Design review of a minibinder against a Bacillales Knr4/Smi1-like protein

The starting design was a 68-residue minibinder with three helices, set against a largely acidic surface of a Knr4/Smi1-like domain-containing protein from Bacillales. All structures and binding outcomes described here were computed, and none was measured in an experiment.

Target sequence: MSVNLLEDIRKKEAKYGDEPNSSATEKEINKFEAAVVGKFPINEIPTGYKEFLQSVNGLDFNGLVIYGIDNDLLEEENDEEVYGFIETNEQWHENDEQKKYLFFGDSDTAWYCLDVIENEYLELDKPSGTPMNKFDDFNTMLADALKVSLDD

Starting binder sequence: MTREERRRIYKRLREGFSREVQELAKEMSDEEIKALLKELMRRFPYLSSSQRSPFYKELKRRRRARRQ

Predicted structure:
């Protein structure tokens, strides 16, 4: 899936002395899912996003940010400073036009999101909001985002 | 201008200020950093998340130092 791309990112992070975020536990992911379903119009978080969180709880690499589990939902020993999925979506949703999307990450030129009405994974252009790509699932969207950040 | 060309320009801008912003973050309290992060999102809603990375990196460094 995106595992090989994440490994490539980890190699580059190591060259610059950067450490990846910790993996999220299943307990943390379950608590996070309950919170997300309680706040946003979805029934579950995508399986591919759960797999990402189990591999690394958020990513900040070469202009690409993929959100992680908000700090207040992490176990005390795993508490790290991450771009929280819930907090960040609440901030994007201060623009009502964006409430139809759940955002998983952003870069300098793109938002990566789920259109919760059409049930489509999208890359939106920043700042126009124009859909630039559609993806079959979360994993395909994530792989594309990771490839763009690596190809720099 | 293509999107790829924009991305390269934004990368240079981001990297050009990163060191200076990182040094400023070291002189701020955790509370001041968190307040600034909230203000940046309110005032600049299209600002990429990575523009805030120097502040998150400093909070992360402090938290890891406290746990060791």
């Amino acid at each position: 899936m995106s595992v090989n791309l994440l490994e490539d990112i980890r190699k580059k992070e190591a060259k610059y002395g950067d450490e990846p975020n910790s993996s999220a536990t299943e307990k943390e992911i379950n608590k996070f899912e309950a919170a997300v379903v309680g706040k946003f119009p979805i029934n579950e978080i995508p399986t591919g996003y759960k797999e990402f969180l189990q591999s690394v709880n958020g990513l900040d690499f070469n202009g690409l940010v993929i959100y992680g589990i908000d700090n207040d939902l992490l176990e005390e020993e795993n508490d790290e400073e991450v771009y929280g999925f819930i907090e960040t979506n609440e901030q994007w949703h201060e623009n009502d036009e964006q409430k139809k999307y759940l955002f998983f990450g952003d870069s300098d030129t793109a938002w990566y999101c789920l259109d919760v009405i059409e049930n489509e994974y999208l890359e939106l252009d920043k700042p126009s909001g124009t859909p630039m790509n559609k993806f079959d699932d979360f994993n395909t969207m994530l792989a594309d985002a990771l490839k763009v950040s690596l190809d720099d | 201008m293509t999107r790829e060309e924009r991305r390269r320009i934004y990368k240079r801008l981001r990297e050009g200020f990163s060191r200076e912003v990182q040094e400023l973050a070291k002189e701020m309290s955790d509370e001041e950093i968190k307040a600034l992060l909230k203000e940046l999102m309110r005032r600049f809603p299209y600002l990429s998340s990575s523009q805030r990375s120097p502040f998150y990196k400093e909070l992360k460094r402090r938290r890891r130092a406290r746990r060791q």

Helix 1 of the binder formed salt bridges through Arg3, Arg6, Arg7 and Arg14, reaching target Glu123, Asp125, Asp152 and Asp108. In helix 2, Met41 rested against target Gln91 and Trp92, and in the following loop Tyr46 lay on target Trp111 and Pro127. Helix 3 began with serines near target Val65, Tyr83 and Asp106, then extended Arg63 and Arg64 toward acidic target loops containing Glu19, Asp79 and Glu81. Substitutions always refer to the binder, and each trial was built on the running best and compared with it.

Trial 1. L36Q+Y46L+L47F was predicted to bind much more tightly and became the running best. Position 36, in helix 2, had no lasting target contact with either side chain. In the loop, Leu46 gave up the tyrosine's packing on target Trp111 and Pro127, while Phe47, like the leucine before it, only grazed target Trp92 and Lys126. Elsewhere, binder Lys34 gained a salt bridge to target Glu81 and binder Pro45 settled on target Gln91, though binder Arg7 left target Asp152. The loop may have seated the binder differently, but no single substitution could be credited.

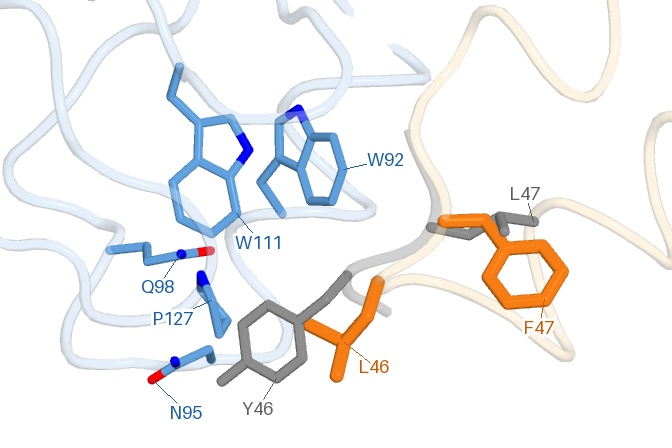
Y46L and L47F are shown with target Trp92, Trp111 and Pro127, with old side chains in gray, new ones in orange and target residues in blue. The close-ups each come from a single predicted structure, whose polar contacts are dashed; the text goes by what most predictions agree on, which may be fewer bonds.

Trial 2. With S49K, computed binding went down sharply. Ser49, at the start of helix 3, had nestled against target Val65 and Tyr83 and hydrogen-bonded to target Asp106 through both backbone and side chain. The variant could not be placed reliably. Lysine was probably too long for this site, despite the acid nearby.

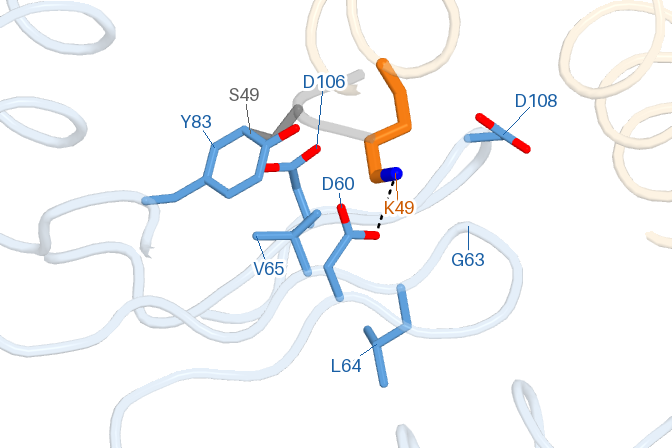
S49K is shown with target Asp60, Val65, Tyr83 and Asp106.

Trial 3. S49D was expected to be a far weaker binder. Again no trustworthy pose emerged. Aspartate is short, but it would replace a hydroxyl bonded to target Asp106 with a like charge. Together with the lysine result, this suggested a site suited to a small, neutral side chain.

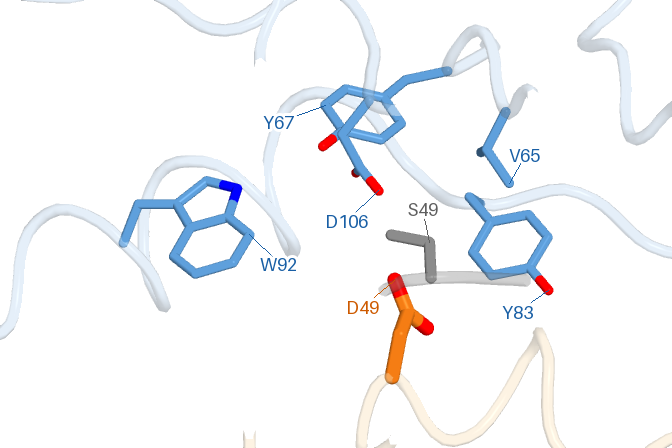
S49D is shown with target Val65, Tyr83 and Asp106.

Trial 4. Predicted affinity fell steeply with P45I. The loop proline had rested on target Gln91, whereas isoleucine lay against target Trp111, Lys126 and Pro127. Binder Lys34 lost its salt bridge, and binder Ser49 moved off target Val65 toward Gly63 and Ser107. Proline's ring restricts the backbone, so it may have held the loop in a shape that positioned both flanking helices.

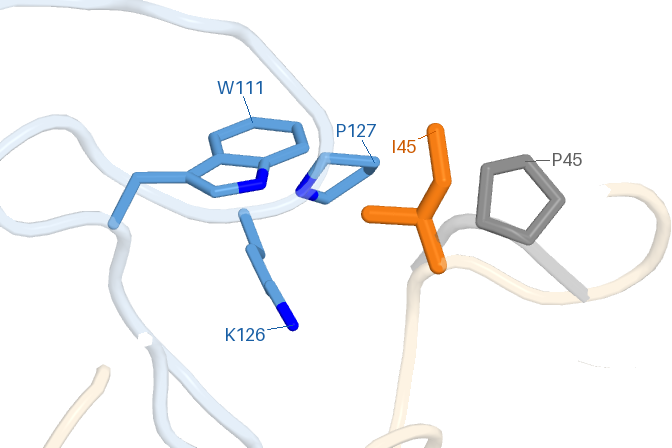
P45I is shown with target Trp111, Lys126 and Pro127, with the old binder laid onto the new pose.

Trial 5. L46I+F47L+S53R was predicted to bind much more weakly. The two loop residues had made only glancing contact, but Ser53 in helix 3 had hydrogen-bonded to target Asp60 and, through its backbone, to target Tyr83. The variant's placement was uncertain. Arginine may have crowded the serine's site, although the loop substitutions could also have been responsible.

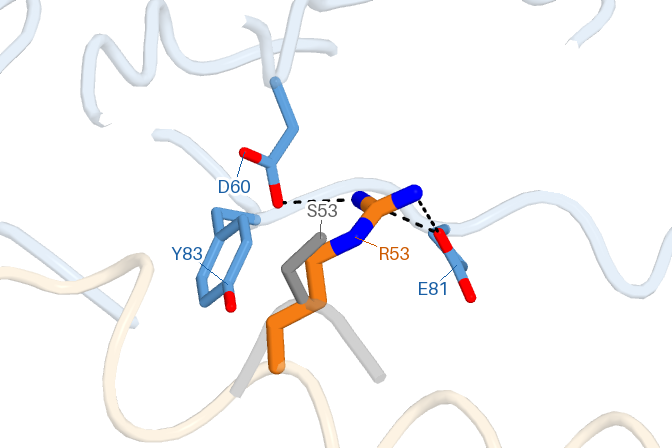
S53R is shown with target Asp60, Glu81 and Tyr83.

Trial 6. R64S raised predicted affinity and was carried forward in the new running best. Near the end of helix 3, Arg64 had lain against target Glu19 and formed a salt bridge with it, and serine kept this partner through a hydrogen bond. The contacts did not clearly explain the gain, though a short side chain gives up less freedom on binding than a long, flexible one.

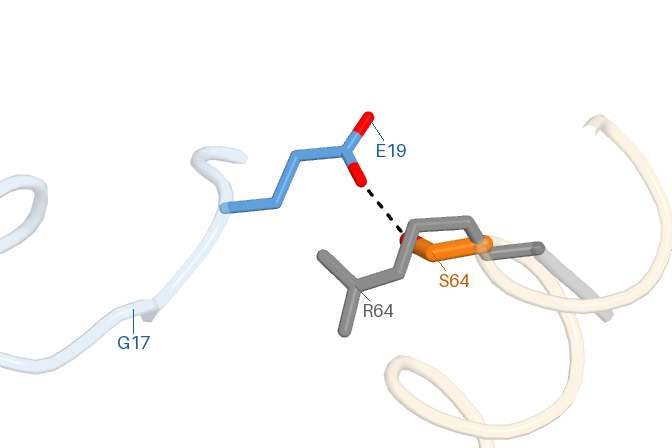
R64S is shown with target Gly17 and Glu19.

Trial 7. Computed binding dropped a long way with R6H+R7Y+R14Q. In helix 1, Arg6 had paired with target Asp125, Arg7 had leaned on target Thr109, and Arg14 had paired with target Asp108 while bonding to the backbone of target Asn62. No dependable pose was found. Stripping positive charge from this face was a plausible cause, but the individual effects were not separated.

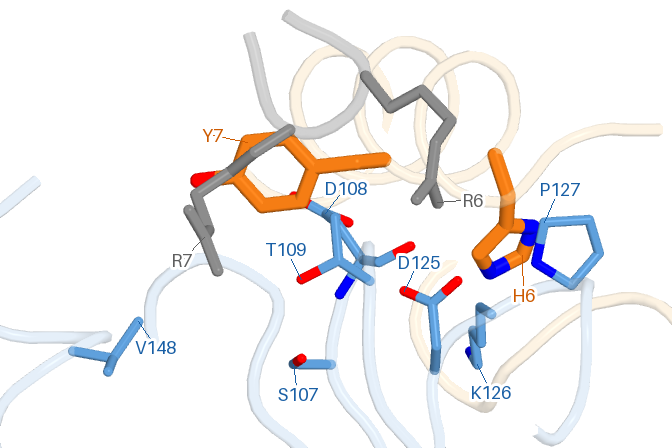
R7Y and R6H are shown with target Thr109, Asp125 and Lys126, with the variant laid onto the earlier pose.

Trial 8. R6E+S48N+S64G was expected to be a much weaker binder. Arg6 had engaged target Asp125 and the backbone of target Lys126, loop residue Ser48 had hydrogen-bonded to that same lysine, and Ser64 to target Glu19. The variant had no reliable placement. Reversing the charge beside an aspartate was one likely penalty, and glycine may also have loosened helix 3.

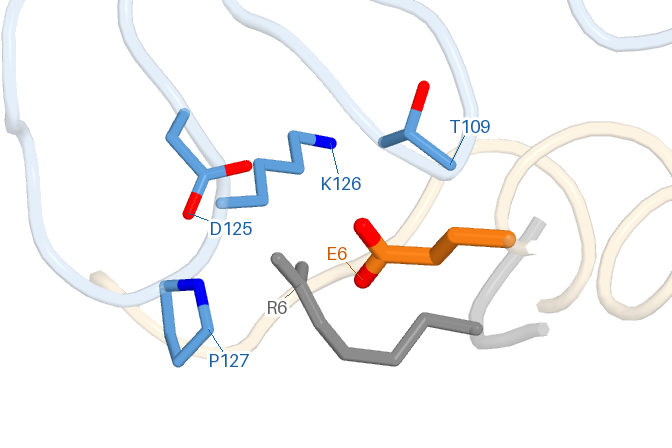
R6E is shown with target Thr109, Asp125, Lys126 and Pro127.

Trial 9. Y56W lowered predicted affinity greatly. In the middle of helix 3, tryptophan covered the same target residues as tyrosine had, namely Glu81, Val82 and Tyr83. However, binder Lys34 lost hold of target Glu81, and binder Lys11 left target Asp152. The larger ring may have disturbed the neighboring salt bridge without finding any new partner.

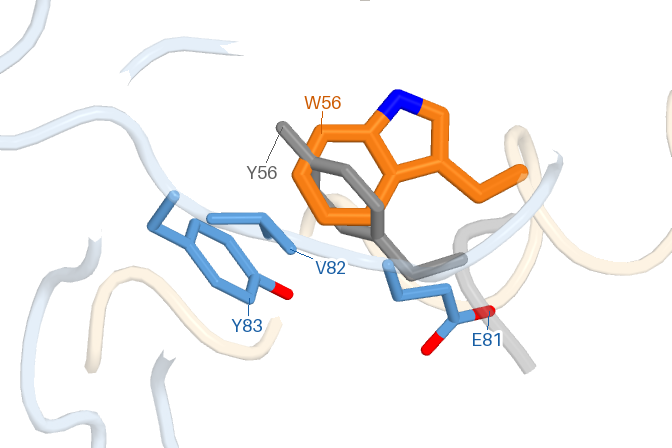
Y56W is shown with target Glu81, Val82 and Tyr83.

Trial 10. After K34S, the design was predicted to bind far more weakly. Lys34 had reached from helix 2 to lie along target Glu81 and pair with its charge, while serine made no persistent contact. Binder Ser48 also lost its hydrogen bond to target Lys126. The position appeared to need both length and positive charge.

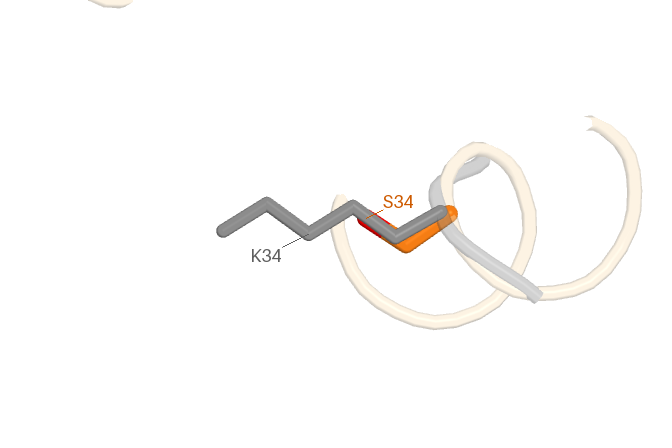
K34S is shown with the old binder laid onto the new pose, and no target residue is close enough to be drawn.

Trial 11. K11L+R14Q+R66E sent computed binding sharply down. In helix 1, Lys11 had touched target Asp152 and Arg14 had paired with target Asp108, while in helix 3 Arg66 had paired with target Asp79. The resulting pose was too uncertain to interpret. Each substitution removed a positive charge beside an acid, which probably reduced attraction, but their shares were unknown.

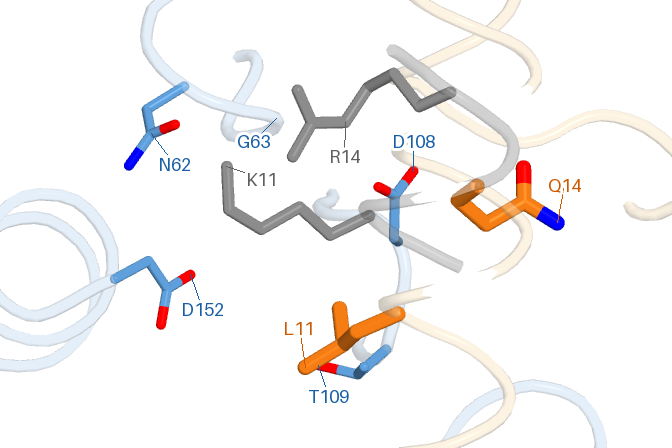
R14Q and K11L are shown with target Asn62, Asp108 and Asp152.

Trial 12. Predicted affinity fell heavily with L59R. Leu59 in helix 3 had rested against target Glu81, and the arginine variant could not be positioned with confidence. A neighboring acid was evidently not enough to favor a positive charge. Leucine may have supplied a close nonpolar fit or supported the binder's own fold.

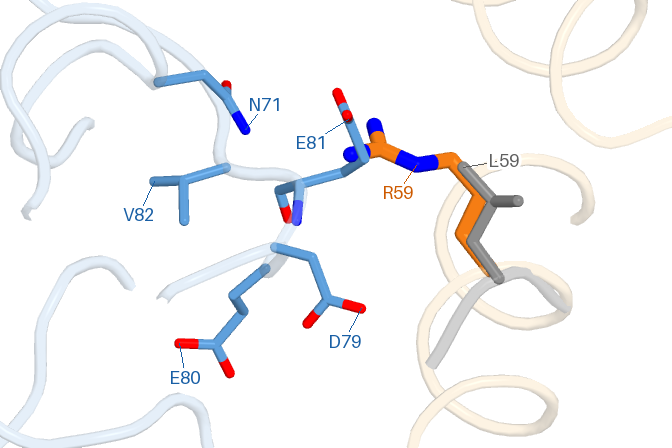
L59R is shown with target Asp79, Glu80, Glu81 and Val82, with the variant laid onto the earlier pose.

Trial 13. S48N+S49G+K60R was expected to be a considerably weaker binder. Ser48 had bonded to target Lys126, Ser49 to target Asp106, and Lys60, further along helix 3, to target Asn21 and the backbone of Glu19. No convincing pose remained. Glycine necessarily removed the hydroxyl at position 49, a plausible cost, though the other substitutions were not tested alone.

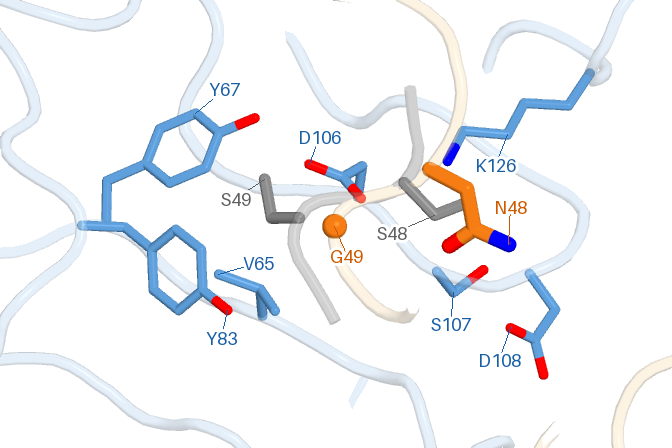
S49G and S48N are shown with target Val65, Tyr83, Asp106 and Lys126.

Trial 14. With S64E, computed binding went down by a wide margin. Where serine had hydrogen-bonded to target Glu19, glutamate pressed a like charge against it. Binder Leu46 and Phe47 picked up contacts with target Trp111, and binder Ser48 let go of target Lys126. Repulsion was the likeliest explanation, since both serine and arginine had fared better here.

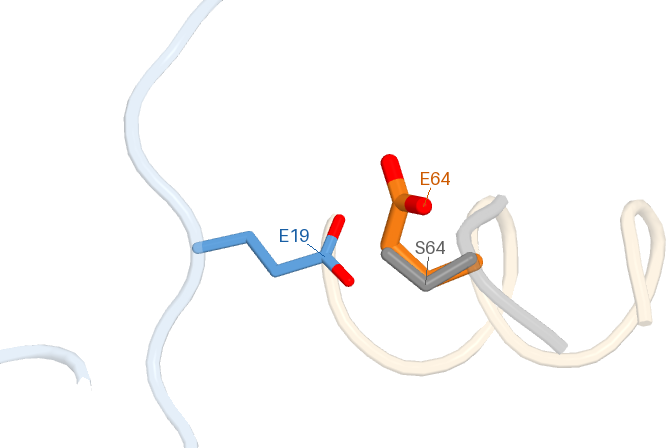
S64E is shown with target Glu19.

Trial 15. R6E alone was predicted to bind much more weakly. Glutamate could reproduce neither the arginine's salt bridge to target Asp125 nor its hydrogen bond to the backbone of target Lys126, and the variant had no credible pose. This substitution was therefore sufficient for a loss like that in trial 8, although its companions there were not thereby shown to be harmless.

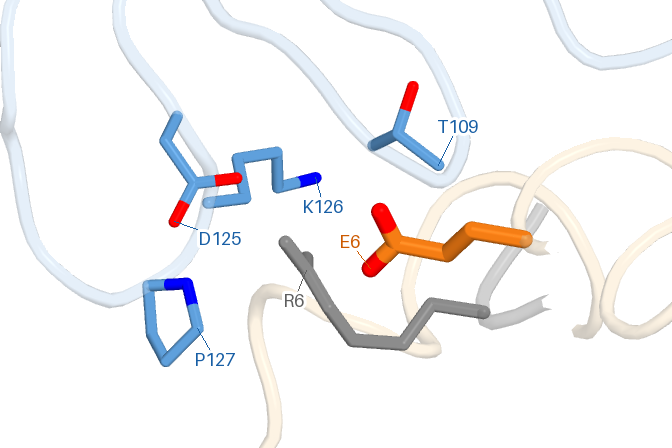
R6E is shown with target Thr109, Asp125, Lys126 and Pro127.

Trial 16. K34P+S64R+R66G brought a large fall in predicted affinity. Pro34 lost the lysine's salt bridge to target Glu81, and Gly66 lost the arginine's to target Asp79. The restored Arg64 paired with target Asp79 instead of Glu19, and the whole binder shifted. Proline and glycine both tend to destabilize helices, which may have added to the cost of the lost charges.

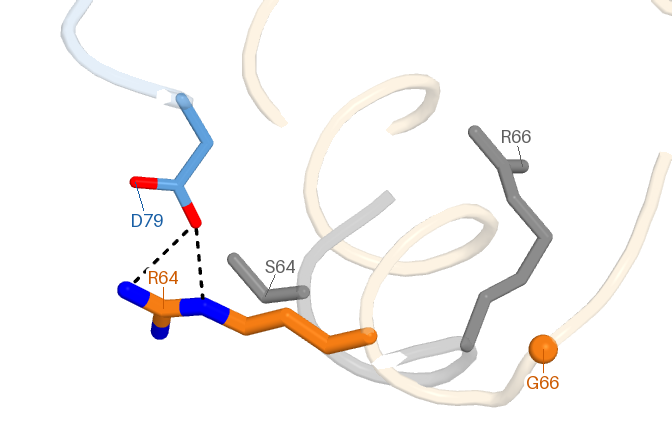
S64R and R66G are shown with target Asp79, with the old binder laid onto the new pose.

Trial 17. Y10L+K34R+S49T left computed binding about the same, and the running best was kept. In helix 1, Leu10 still touched target Asp108 but no longer reached target Thr109. Arg34 preserved the salt bridge to target Glu81. Thr49 kept a hydroxyl bonded to target Asp106 and still fitted against target Val65 and Tyr83. Conserving the chemistry at positions 34 and 49 probably explained the tolerance, though gains and losses may have canceled.

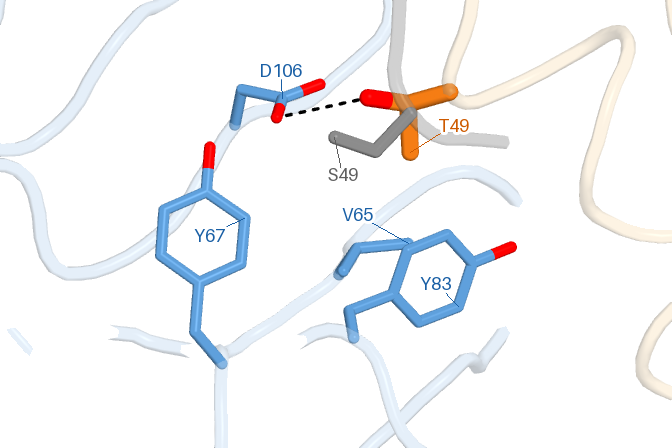
S49T is shown with target Val65, Tyr67, Tyr83 and Asp106.

Trial 18. Y10M+K60M+S64D was expected to be a far weaker binder. Tyr10 had lain on target Asp108 and Thr109, while Lys60 and Ser64 had both hydrogen-bonded to the target loop around Glu19. The variant's pose was unreliable. Methionine lacks lysine's hydrogen-bonding amine, and aspartate may have repelled target Glu19 as glutamate seemed to, but no effect was isolated.

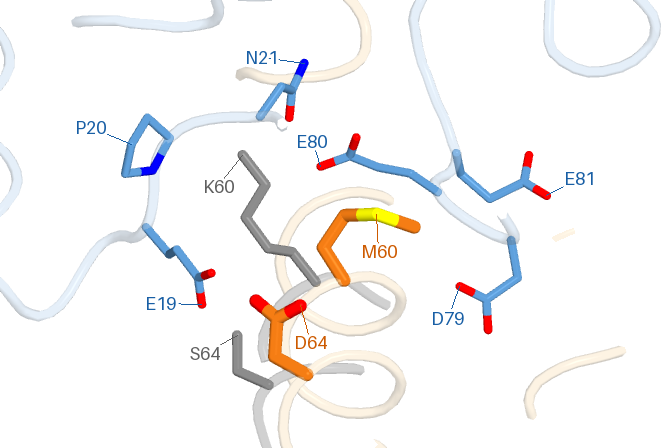
K60M and S64D are shown with target Glu19, Pro20 and Asn21, with the variant laid onto the earlier pose.

Trial 19. Predicted affinity dropped markedly with K57R. Lys57 in helix 3 had only brushed target Asp18 and Asp60. Arginine formed a salt bridge with target Asp18, while binder Tyr10 lost contact with target Thr109. These small changes did not account for so large a loss.

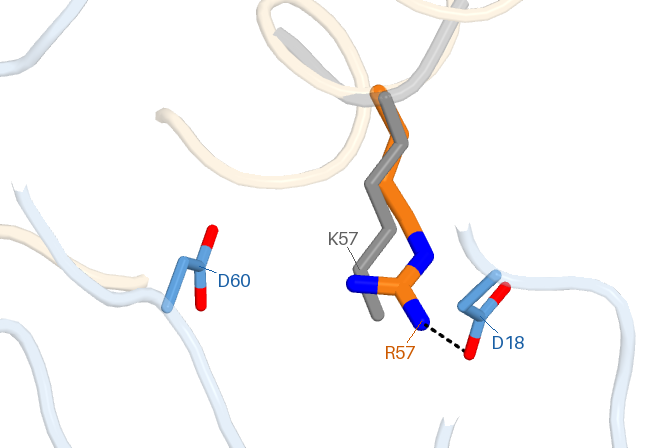
K57R is shown with target Asp18 and Asp60.

The best design overall was that of trial 6, carrying L36Q+Y46L+L47F+R64S. It was predicted to bind much more tightly than the starting design, and its interface was modeled with confidence, with binder Leu46 resting on target Trp92.

Final binder sequence: MTREERRRIYKRLREGFSREVQELAKEMSDEEIKAQLKELMRRFPLFSSSQRSPFYKELKRRRSARRQ

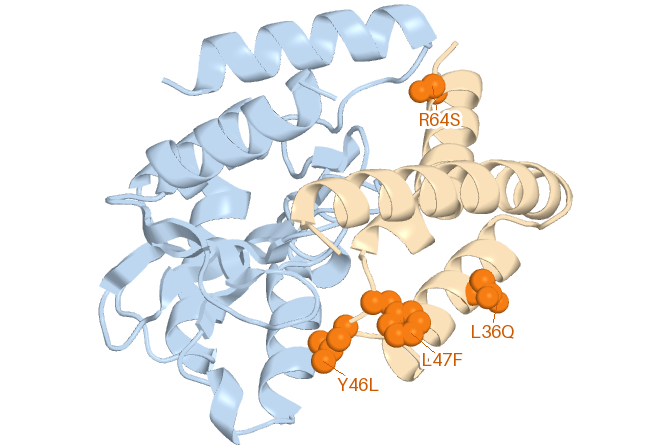
The whole final complex is shown with the target in pale blue, the binder in pale orange and the side chains that differ from the start as orange spheres.

The predictions favored a binder that met this target's acids with well-placed positive charges. The clearest cases were binder Arg6 against target Asp125 and a long basic residue at binder position 34 against target Glu81. Binder Arg3, Arg14, Lys60, Arg63 and Arg66 also carried the modeled interface, though none was tested alone. Between these charges, the predictions favored a small hydroxyl side chain at position 49, facing target Asp106, along with Pro45, Tyr56 and Leu59. Leu46 and Phe47 were supported only as a group with Gln36. Beside target Glu19, serine at position 64 was preferred to arginine.

The changes to avoid, by the same predictions, were acids at binder positions 6, 49 and 64, a short side chain at 34, isoleucine in place of the loop proline, and extra bulk at 56. Positive charge was no general remedy, since lysine at 49 and arginine at 57 or 59 each lowered computed binding despite nearby target acids.